Q: What is the target, and where does the binder sit?

A: It is the copper chaperone PCu(A)C from Rhodobacterales. The site consists mostly of strands, with a few loop residues, and a 63-residue minibinder meets it with its third strand and its helix.

Q: Here is the target sequence: MSFTYKMLATVTAVTLATAAWAQDSITVEDAYARSSGKSAKAGAAFMMIQNLGETDDRLIAAESDVAARVELHTHQVDDNGVAKMLHVEEGFVIPAGETHMLKRGGDHVMFMGISAPFEQGATVPVTLVFEKAGEIVVDIPVDLERKGDHGSHNH

And here is the starting binder: MKKYFGYKFLEDGKLKMILTFKDEDGKILKQLYFYLNSPKEPSEKEIKLFREAFMFWVDENLQ

Backbone model:
């Protein structure tokens, strides 16, 4: 009985090693962060999240030591032009083979209770937590000149 | 134009924050909303933190 059990345990270990390859499919591009004014206590980050994999993933959290609280928020405008900001508890689905935009007027990372205003040319380290890919650390550059952009550059 | 800030802690563990803009006659010109998850009634320190985030968002999207 005990000898057969030992052989089965070896096979299980090999199976776990093959699952790790799916974790490297997420890339983060064109990220930038902002706060406003010299007394700002809040800021936001925007980015493109590309899923090069074959299965959907989900951004479920963001973490950073620069703020007391970091959340995933969205921006909605109803048919009457009434704007709302909402905490998105479920996070953001990143469909397989697609790029999901975190942009002004849409989905974004919100920093609440920052210890100091974000300075042009500095970086904000953020850990993005994906349901499948796990943790990805991004050093997000501060760009206070990017107003109204959707993550693209003007000519 | 005058700005008025308010909030409600809702029974389902949501916090609703409201910014109201009024003209000099007291007529409501527009309202903006911020919805957060708050499993329990937020402290004054937490309200201040959320208000600052709300005002940042307003400044970034209404200029």
């Amino acid at each position: 009985m005990s000898f057969t059990y030992k052989m089965l345990a070896t096979v299980t270990a090999v199976t776990l090693a093959t699952a790790a390859w799916a974790q490297d499919s997420i890339t983060v591009e064109d990220a930038y962060a902002r706060s406003s004014g010299k007394s700002a206590k809040a800021g936001a980050a925007f980015m493109m999240i590309q899923n090069l994999g074959e299965t959907d993933d989900r951004l479920i959290a963001a973490e950073s030591d620069v703020a007391a609280r970091v959340e995933l928020h969205t921006h909605q405008v109803d048919d009457n032009g009434v704007a709302k900001m909402l905490h998105v508890e479920e996070g953001f689905v990143i469909p397989a083979g697609e790029t999901h935009m975190l942009k002004r007027g849409g989905d974004h990372v919100m920093f609440m209770g920052i210890s100091a205003p974000f300075e042009q040319g500095a970086t904000v380290p953020v850990t993005l937590v994906f349901e499948k890919a796990g943790e990805i650390v991004v050093d997000i550059p501060v760009d206070l000149e990017r107003k109204g952009d959707h993550g693209s550059h003007n000519h | 134009m005058k700005k008025y800030f308010g909030y409600k802690f809702l029974e389902d563990g949501k916090l609703k924050m409201i910014l109201t803009f009024k003209d000099e006659d007291g007529k409501i010109l527009k309202q903006l909303y911020f919805y957060l998850n708050s499993p329990k009634e937020p402290s004054e320190k937490e309200i201040k933190l959320f208000r600052e985030a709300f005002m940042f968002w307003v400044d970034e999207n209404l200029q």

How are edits judged?

A: Structures and outcomes alike come from a prediction of the complex, not from measurement. Each candidate is compared with the baseline, the best design so far.

Q: Is tyrosine 33 to glutamine deleterious to binding?

A: No, it is predicted to be advantageous, and it becomes the baseline. Like tyrosine, glutamine at this strand position rests against target Val82 and Lys84 and forms backbone hydrogen bonds with Ala83 and Met85. A slimmer polar side chain may suit the spot, but the contacts don't explain the gain, and a few are lost elsewhere.

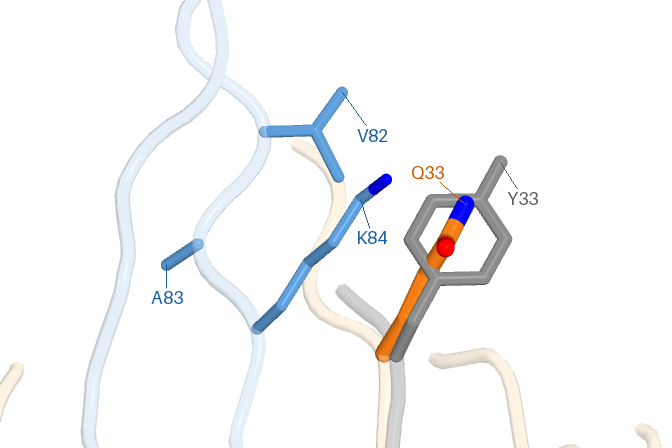
Tyrosine 33 to glutamine, with the old side chain gray, the new one orange, and target Val82, Ala83 and Lys84 blue. Throughout, dashed lines are the polar contacts of just the one model drawn; the description keeps to bonds found in a majority of the models.

Q: Is a candidate with phenylalanine 34 to arginine and tyrosine 35 to phenylalanine likely to gain or lose affinity?

A: It is predicted to lose a great deal. Binder position 34 gives up target His73, position 35 loses its backbone bond to target His87, and the binder shifts. The strand pairing appears disturbed, though neither edit can be blamed alone.

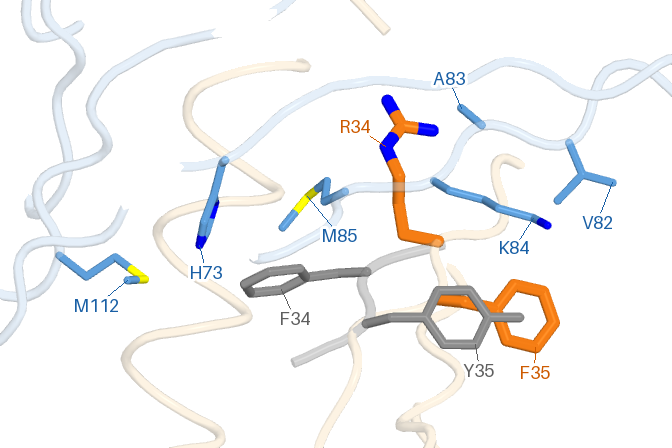
Phenylalanine 34 to arginine and tyrosine 35 to phenylalanine, with target His73, Val82 and Met85.

Q: Does glutamine 31 to tryptophan reduce binding?

A: Yes, predicted binding falls sharply. Both residues touch target Val82, but tryptophan loses the backbone hydrogen bond to target Ala83. Its bulky ring may keep this end of the strand from pairing.

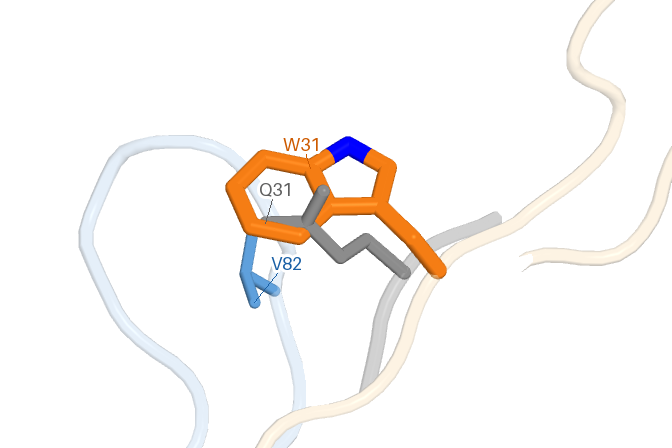
Glutamine 31 to tryptophan, beside target Val82.

Q: What's the verdict on asparagine 61 to glutamine?

A: Favorable: stronger predicted binding, so the edit is kept. This helix residue still hydrogen-bonds to target His75, though it packs against it less, and binder Glu60 loses a backbone bond to target Arg104. The extra methylene may let the amide reach the histidine more comfortably.

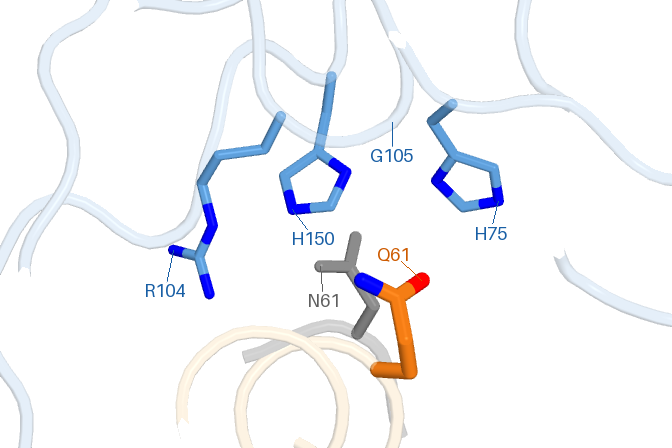
Asparagine 61 to glutamine, with target His75 and Arg104.

Q: Does glutamine 31 to glutamate, together with phenylalanine 34 to serine, improve binding?

A: Yes, in the prediction, and both join the baseline. Binder Glu31 keeps glutamine's contacts with target Val82 and Ala83. Binder Ser34 retains target Met85 but gives up His73 and Met112, while binder Leu36 now settles against target His73, Met85 and His87. Removing the ring may make room for that leucine, but the edits' contributions can't be separated.

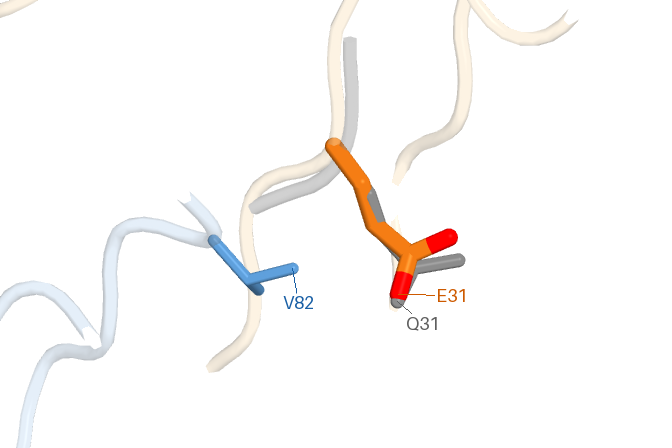
Glutamine 31 to glutamate, beside target Val82.

Q: Is serine 34 to proline deleterious?

A: Yes, it is predicted to be severely so. Proline adds target Lys84 to serine's Met85 contact, but binder Glu31 and Leu32 come away from target Ala83. Proline lacks an amide hydrogen and restricts the backbone, so it probably distorts the strand.

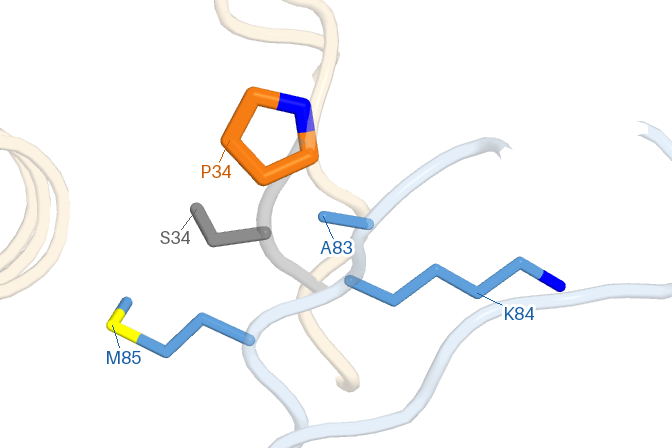
Serine 34 to proline, with target Ala83, Lys84 and Met85.

Q: Would glutamine 33 to glutamate plus leucine 36 to isoleucine gain or lose affinity?

A: A large loss is expected. Binder Glu33 keeps glutamine's contacts, whereas Ile36 only grazes target His73, Met85 and His87, where leucine sits snugly. Branching nearer the backbone may spoil that fit, though the new charge could also matter.

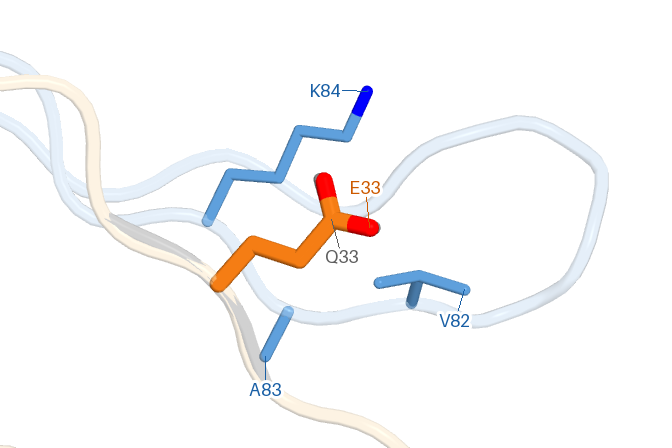
Glutamine 33 to glutamate, with target Val82, Ala83 and Lys84.

Q: Do alanine 53 to lysine and phenylalanine 56 to methionine reduce binding?

A: Yes, predicted binding drops steeply, and the binder can't be placed reliably. On the baseline's helix, Ala53 meets target Met112, and Phe56 covers target Ser35, Ser36, Ala42, Gly43, Ala44 and Met110. A long charged chain may not fit where alanine does, and methionine may be a poor substitute for a flat ring.

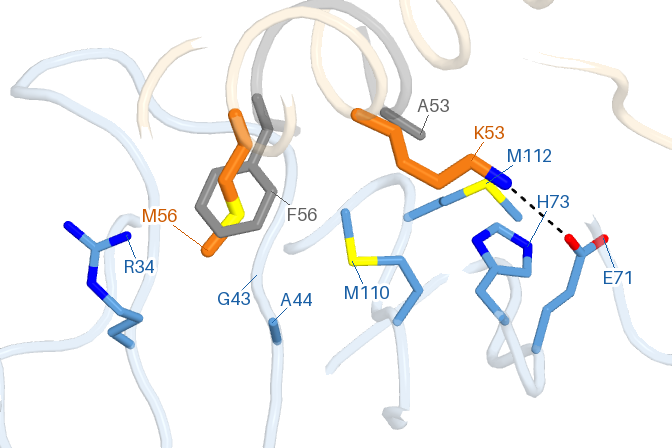
Alanine 53 to lysine and phenylalanine 56 to methionine, with target Gly43, Met110 and Met112.

Q: What's the verdict on glutamate 52 to alanine?

A: Indifferent: no real change in predicted binding, so the baseline stays. Either helix residue touches target Lys41, which suggests that the negative charge adds little.

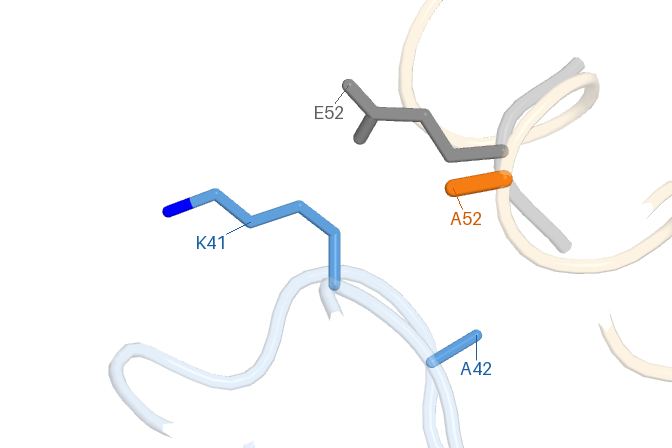
Glutamate 52 to alanine, with target Lys41 and Ala42.

Q: Does changing glutamine 33 back to tyrosine improve binding?

A: No, it makes predicted binding worse. The position keeps its own contacts, but binder Glu31 loses target Val82 and its backbone bond to Ala83, and binder Leu32 also leaves Ala83. The ring seems to unsettle the neighboring stretch of strand.

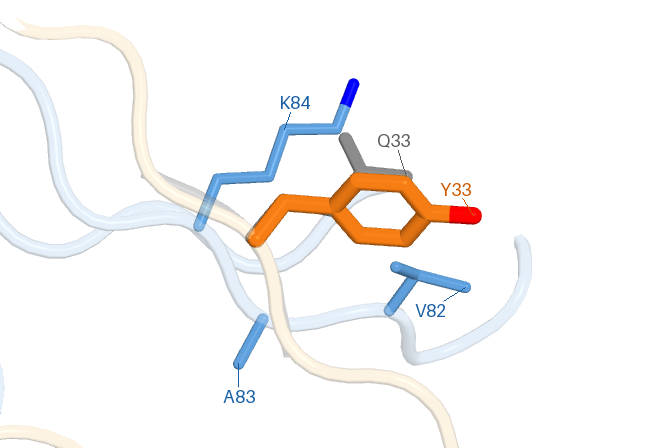
Glutamine 33 to tyrosine, with target Val82, Ala83 and Lys84.

Q: Is glutamine 33 to tyrosine deleterious when paired with tyrosine 35 to histidine?

A: Yes, and the computed loss is large. Binder positions 31 and 33 both lose their backbone bonds to target Ala83. Binder His35 keeps its backbone pairing and target Leu86, but lets go of Lys84. Since the edit at 33 costs less alone, histidine probably adds to the damage.

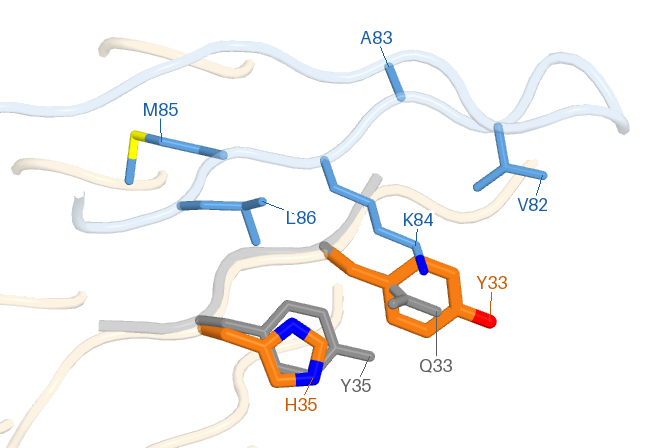
Glutamine 33 to tyrosine and tyrosine 35 to histidine, along target Val82 through Leu86.

Q: Is serine 34 to tyrosine with glutamate 60 to tryptophan likely to gain or lose affinity?

A: It is predicted to lose heavily. Binder Tyr34 reaches target His73 as binder Leu36 loses it, and Glu31 comes unpaired. On the helix, Trp60 trades salt bridges with target Arg34 and Arg104 for packing against them and Lys147, plus a backbone bond to Arg104. Crowding on the strand is a plausible cause, but neither edit is isolated.

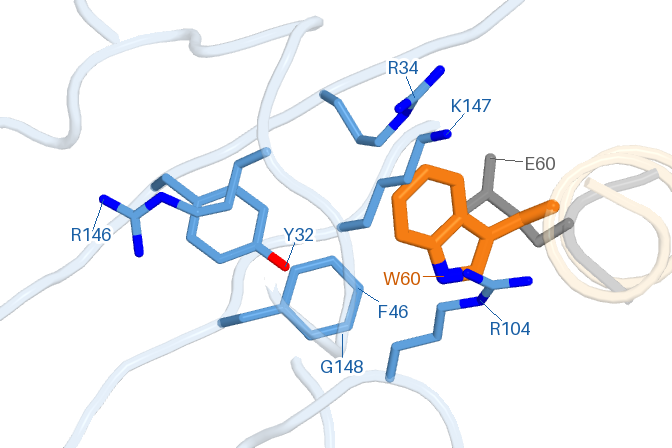
Glutamate 60 to tryptophan, with target Arg34, Arg104 and Lys147.

Q: Does aspartate 59 to threonine reduce binding?

A: No, predicted binding holds, and the baseline is unchanged. Both helix residues merely brush target Ser36, leaving little to gain or lose.

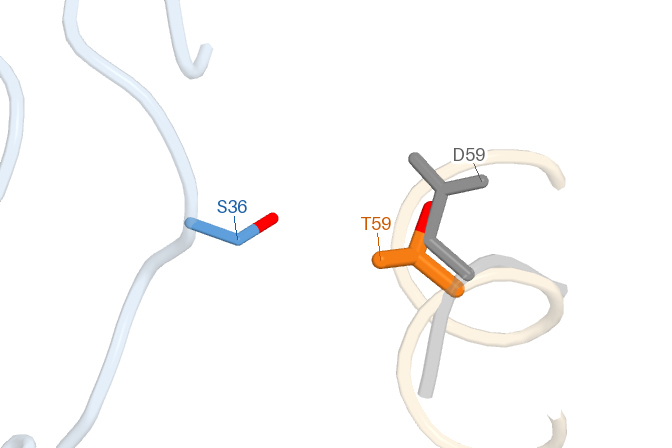
Aspartate 59 to threonine, near target Ser36.

Q: What's the verdict on phenylalanine 56 to tyrosine?

A: Indifferent: modelled binding is about the same, and phenylalanine stays. Both rings cover the same target patch around Gly43 and Met110, which apparently tolerates the hydroxyl without rewarding it.

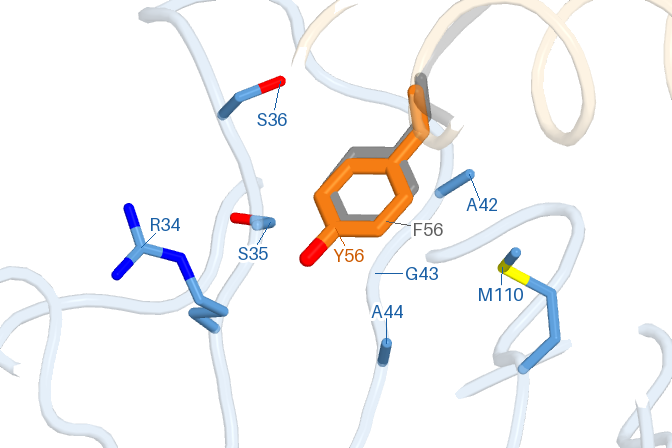
Phenylalanine 56 to tyrosine, with target Ser35, Ser36, Ala42, Gly43, Ala44 and Met110.

Q: Does aspartate 59 to tyrosine improve binding?

A: No, it's predicted to be roughly neutral and isn't kept. Even this large ring only skims target Ser36, as aspartate does, so the position looks peripheral.

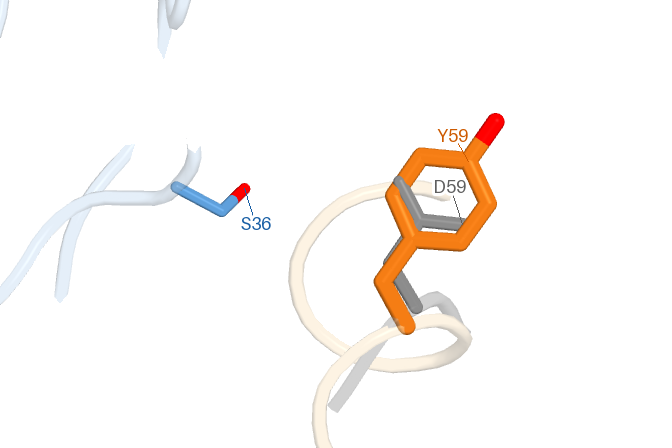
Aspartate 59 to tyrosine, near target Ser36.

Q: Is phenylalanine 56 to isoleucine, combined with glutamate 60 to aspartate, deleterious?

A: Yes, strongly, according to the prediction. Binder Ile56 gains a backbone bond to target Arg34 but loses the ring's contacts with Ser35, Ser36 and Ala44. Binder Asp60 keeps both salt bridges. That hints at lost aromatic coverage as the cause, although the shorter acid may also pull the helix out of place.

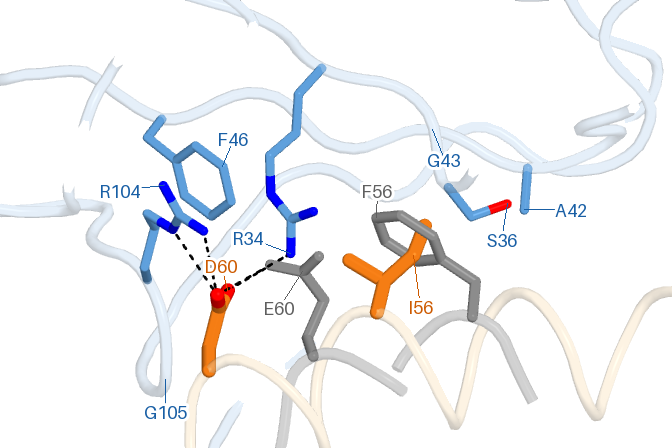
Phenylalanine 56 to isoleucine and glutamate 60 to aspartate, with target Arg34, Ser36, Gly43 and Arg104.

Q: Would glutamate 60 to leucine gain or lose affinity?

A: Likely neither; predicted affinity holds, and glutamate stays. Leucine lies against target Arg34 and forfeits the salt bridges to it and Arg104. Those bridges seem dispensable, perhaps because nonpolar contact with arginine's long side chain compensates.

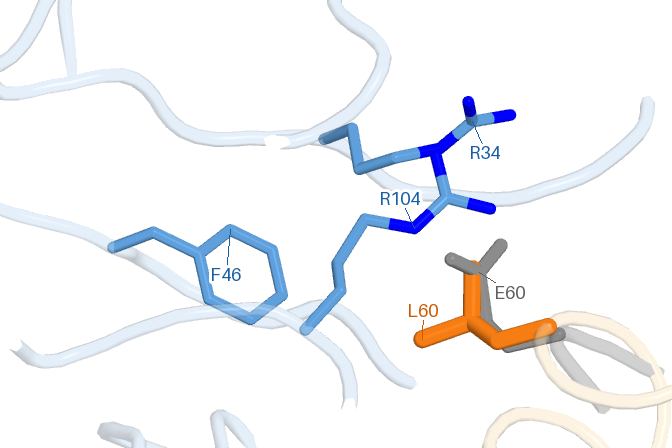
Glutamate 60 to leucine, with target Arg34, Phe46 and Arg104.

Q: Do leucine 49 to lysine and phenylalanine 54 to leucine reduce binding?

A: Yes, the predicted reduction is large, and no dependable bound arrangement emerges. In the baseline, binder Leu49 leans on target Arg69 and Met112, while binder Phe54 hardly reaches target Met85. Lysine would put a positive charge near that arginine, and losing the phenylalanine might weaken the binder's own fold, but both ideas are conjecture.

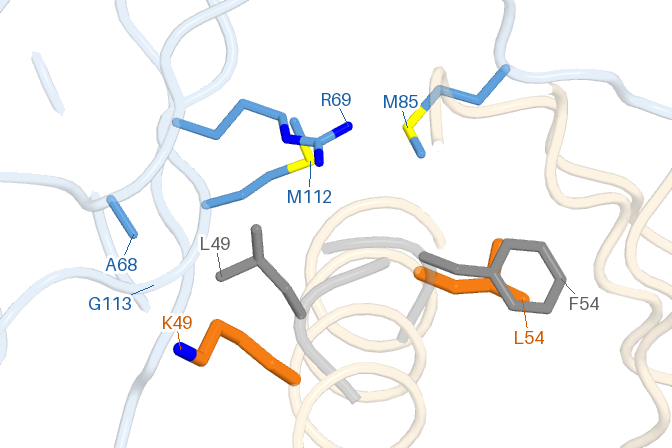
Leucine 49 to lysine and phenylalanine 54 to leucine, with target Arg69, Met85 and Met112.

Q: What's the verdict on serine 34 to asparagine with alanine 53 to aspartate?

A: Unfavorable: much weaker predicted binding, with the binder's placement too uncertain to show new contacts. The small baseline residues touch target Met85 and Met112, respectively. Burying an acid against methionine is probably costly, echoing the candidate with lysine at 53, though each comes with a second edit.

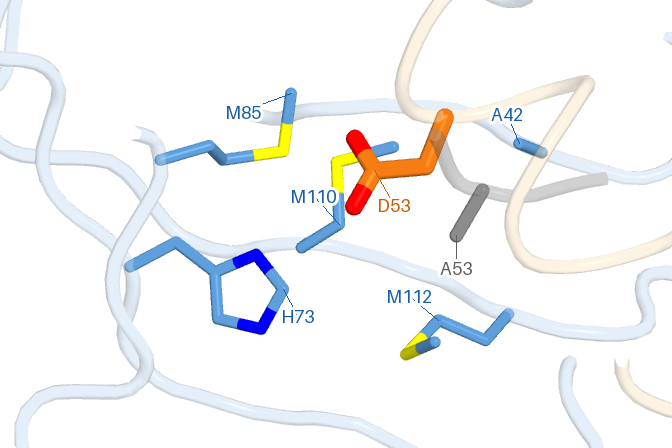
Alanine 53 to aspartate, with target Met85, Met110 and Met112.

Q: Which design is best overall?

A: The one carrying glutamine 31 to glutamate, tyrosine 33 to glutamine, phenylalanine 34 to serine and asparagine 61 to glutamine. It is predicted to bind far better than the start, with a confidently modelled interface.

Its sequence is: MKKYFGYKFLEDGKLKMILTFKDEDGKILKELQSYLNSPKEPSEKEIKLFREAFMFWVDEQLQ

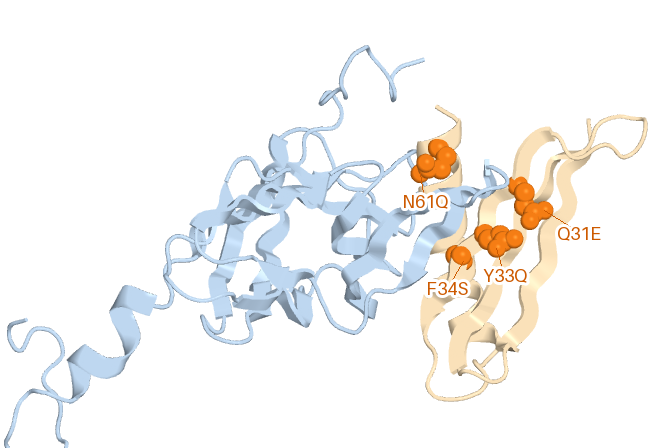
The final complex, with the target pale blue, the binder pale orange, and side chains that differ from the start as orange spheres.

Q: So what does this target want from a binder?

A: The predictions favor a strand whose positions 31, 33 and 35 pair with the backbone of target Ala83, Met85 and His87. They prefer glutamate or glutamine to tryptophan at binder position 31, and glutamine to tyrosine at 33. The best strand continues with a small serine at 34, tyrosine at 35, and leucine at 36 against target His73, Met85 and His87. Proline at 34 is strongly disfavored.

On the binder's helix, they favor nonpolar Leu49, Phe50 and a small Ala53 around target Met112, and an aromatic ring at 56 over target Gly43 and its neighbors. Binder Trp57 and Gln61 supply hydrogen bonds to target His75, although the roles of Phe50 and Trp57 rest on contacts alone. Binder positions 52, 59 and 60 tolerate the single edits tried. Charges at 49 or 53 and loss of the ring at 56 look best avoided, with the caution that this evidence comes from paired edits.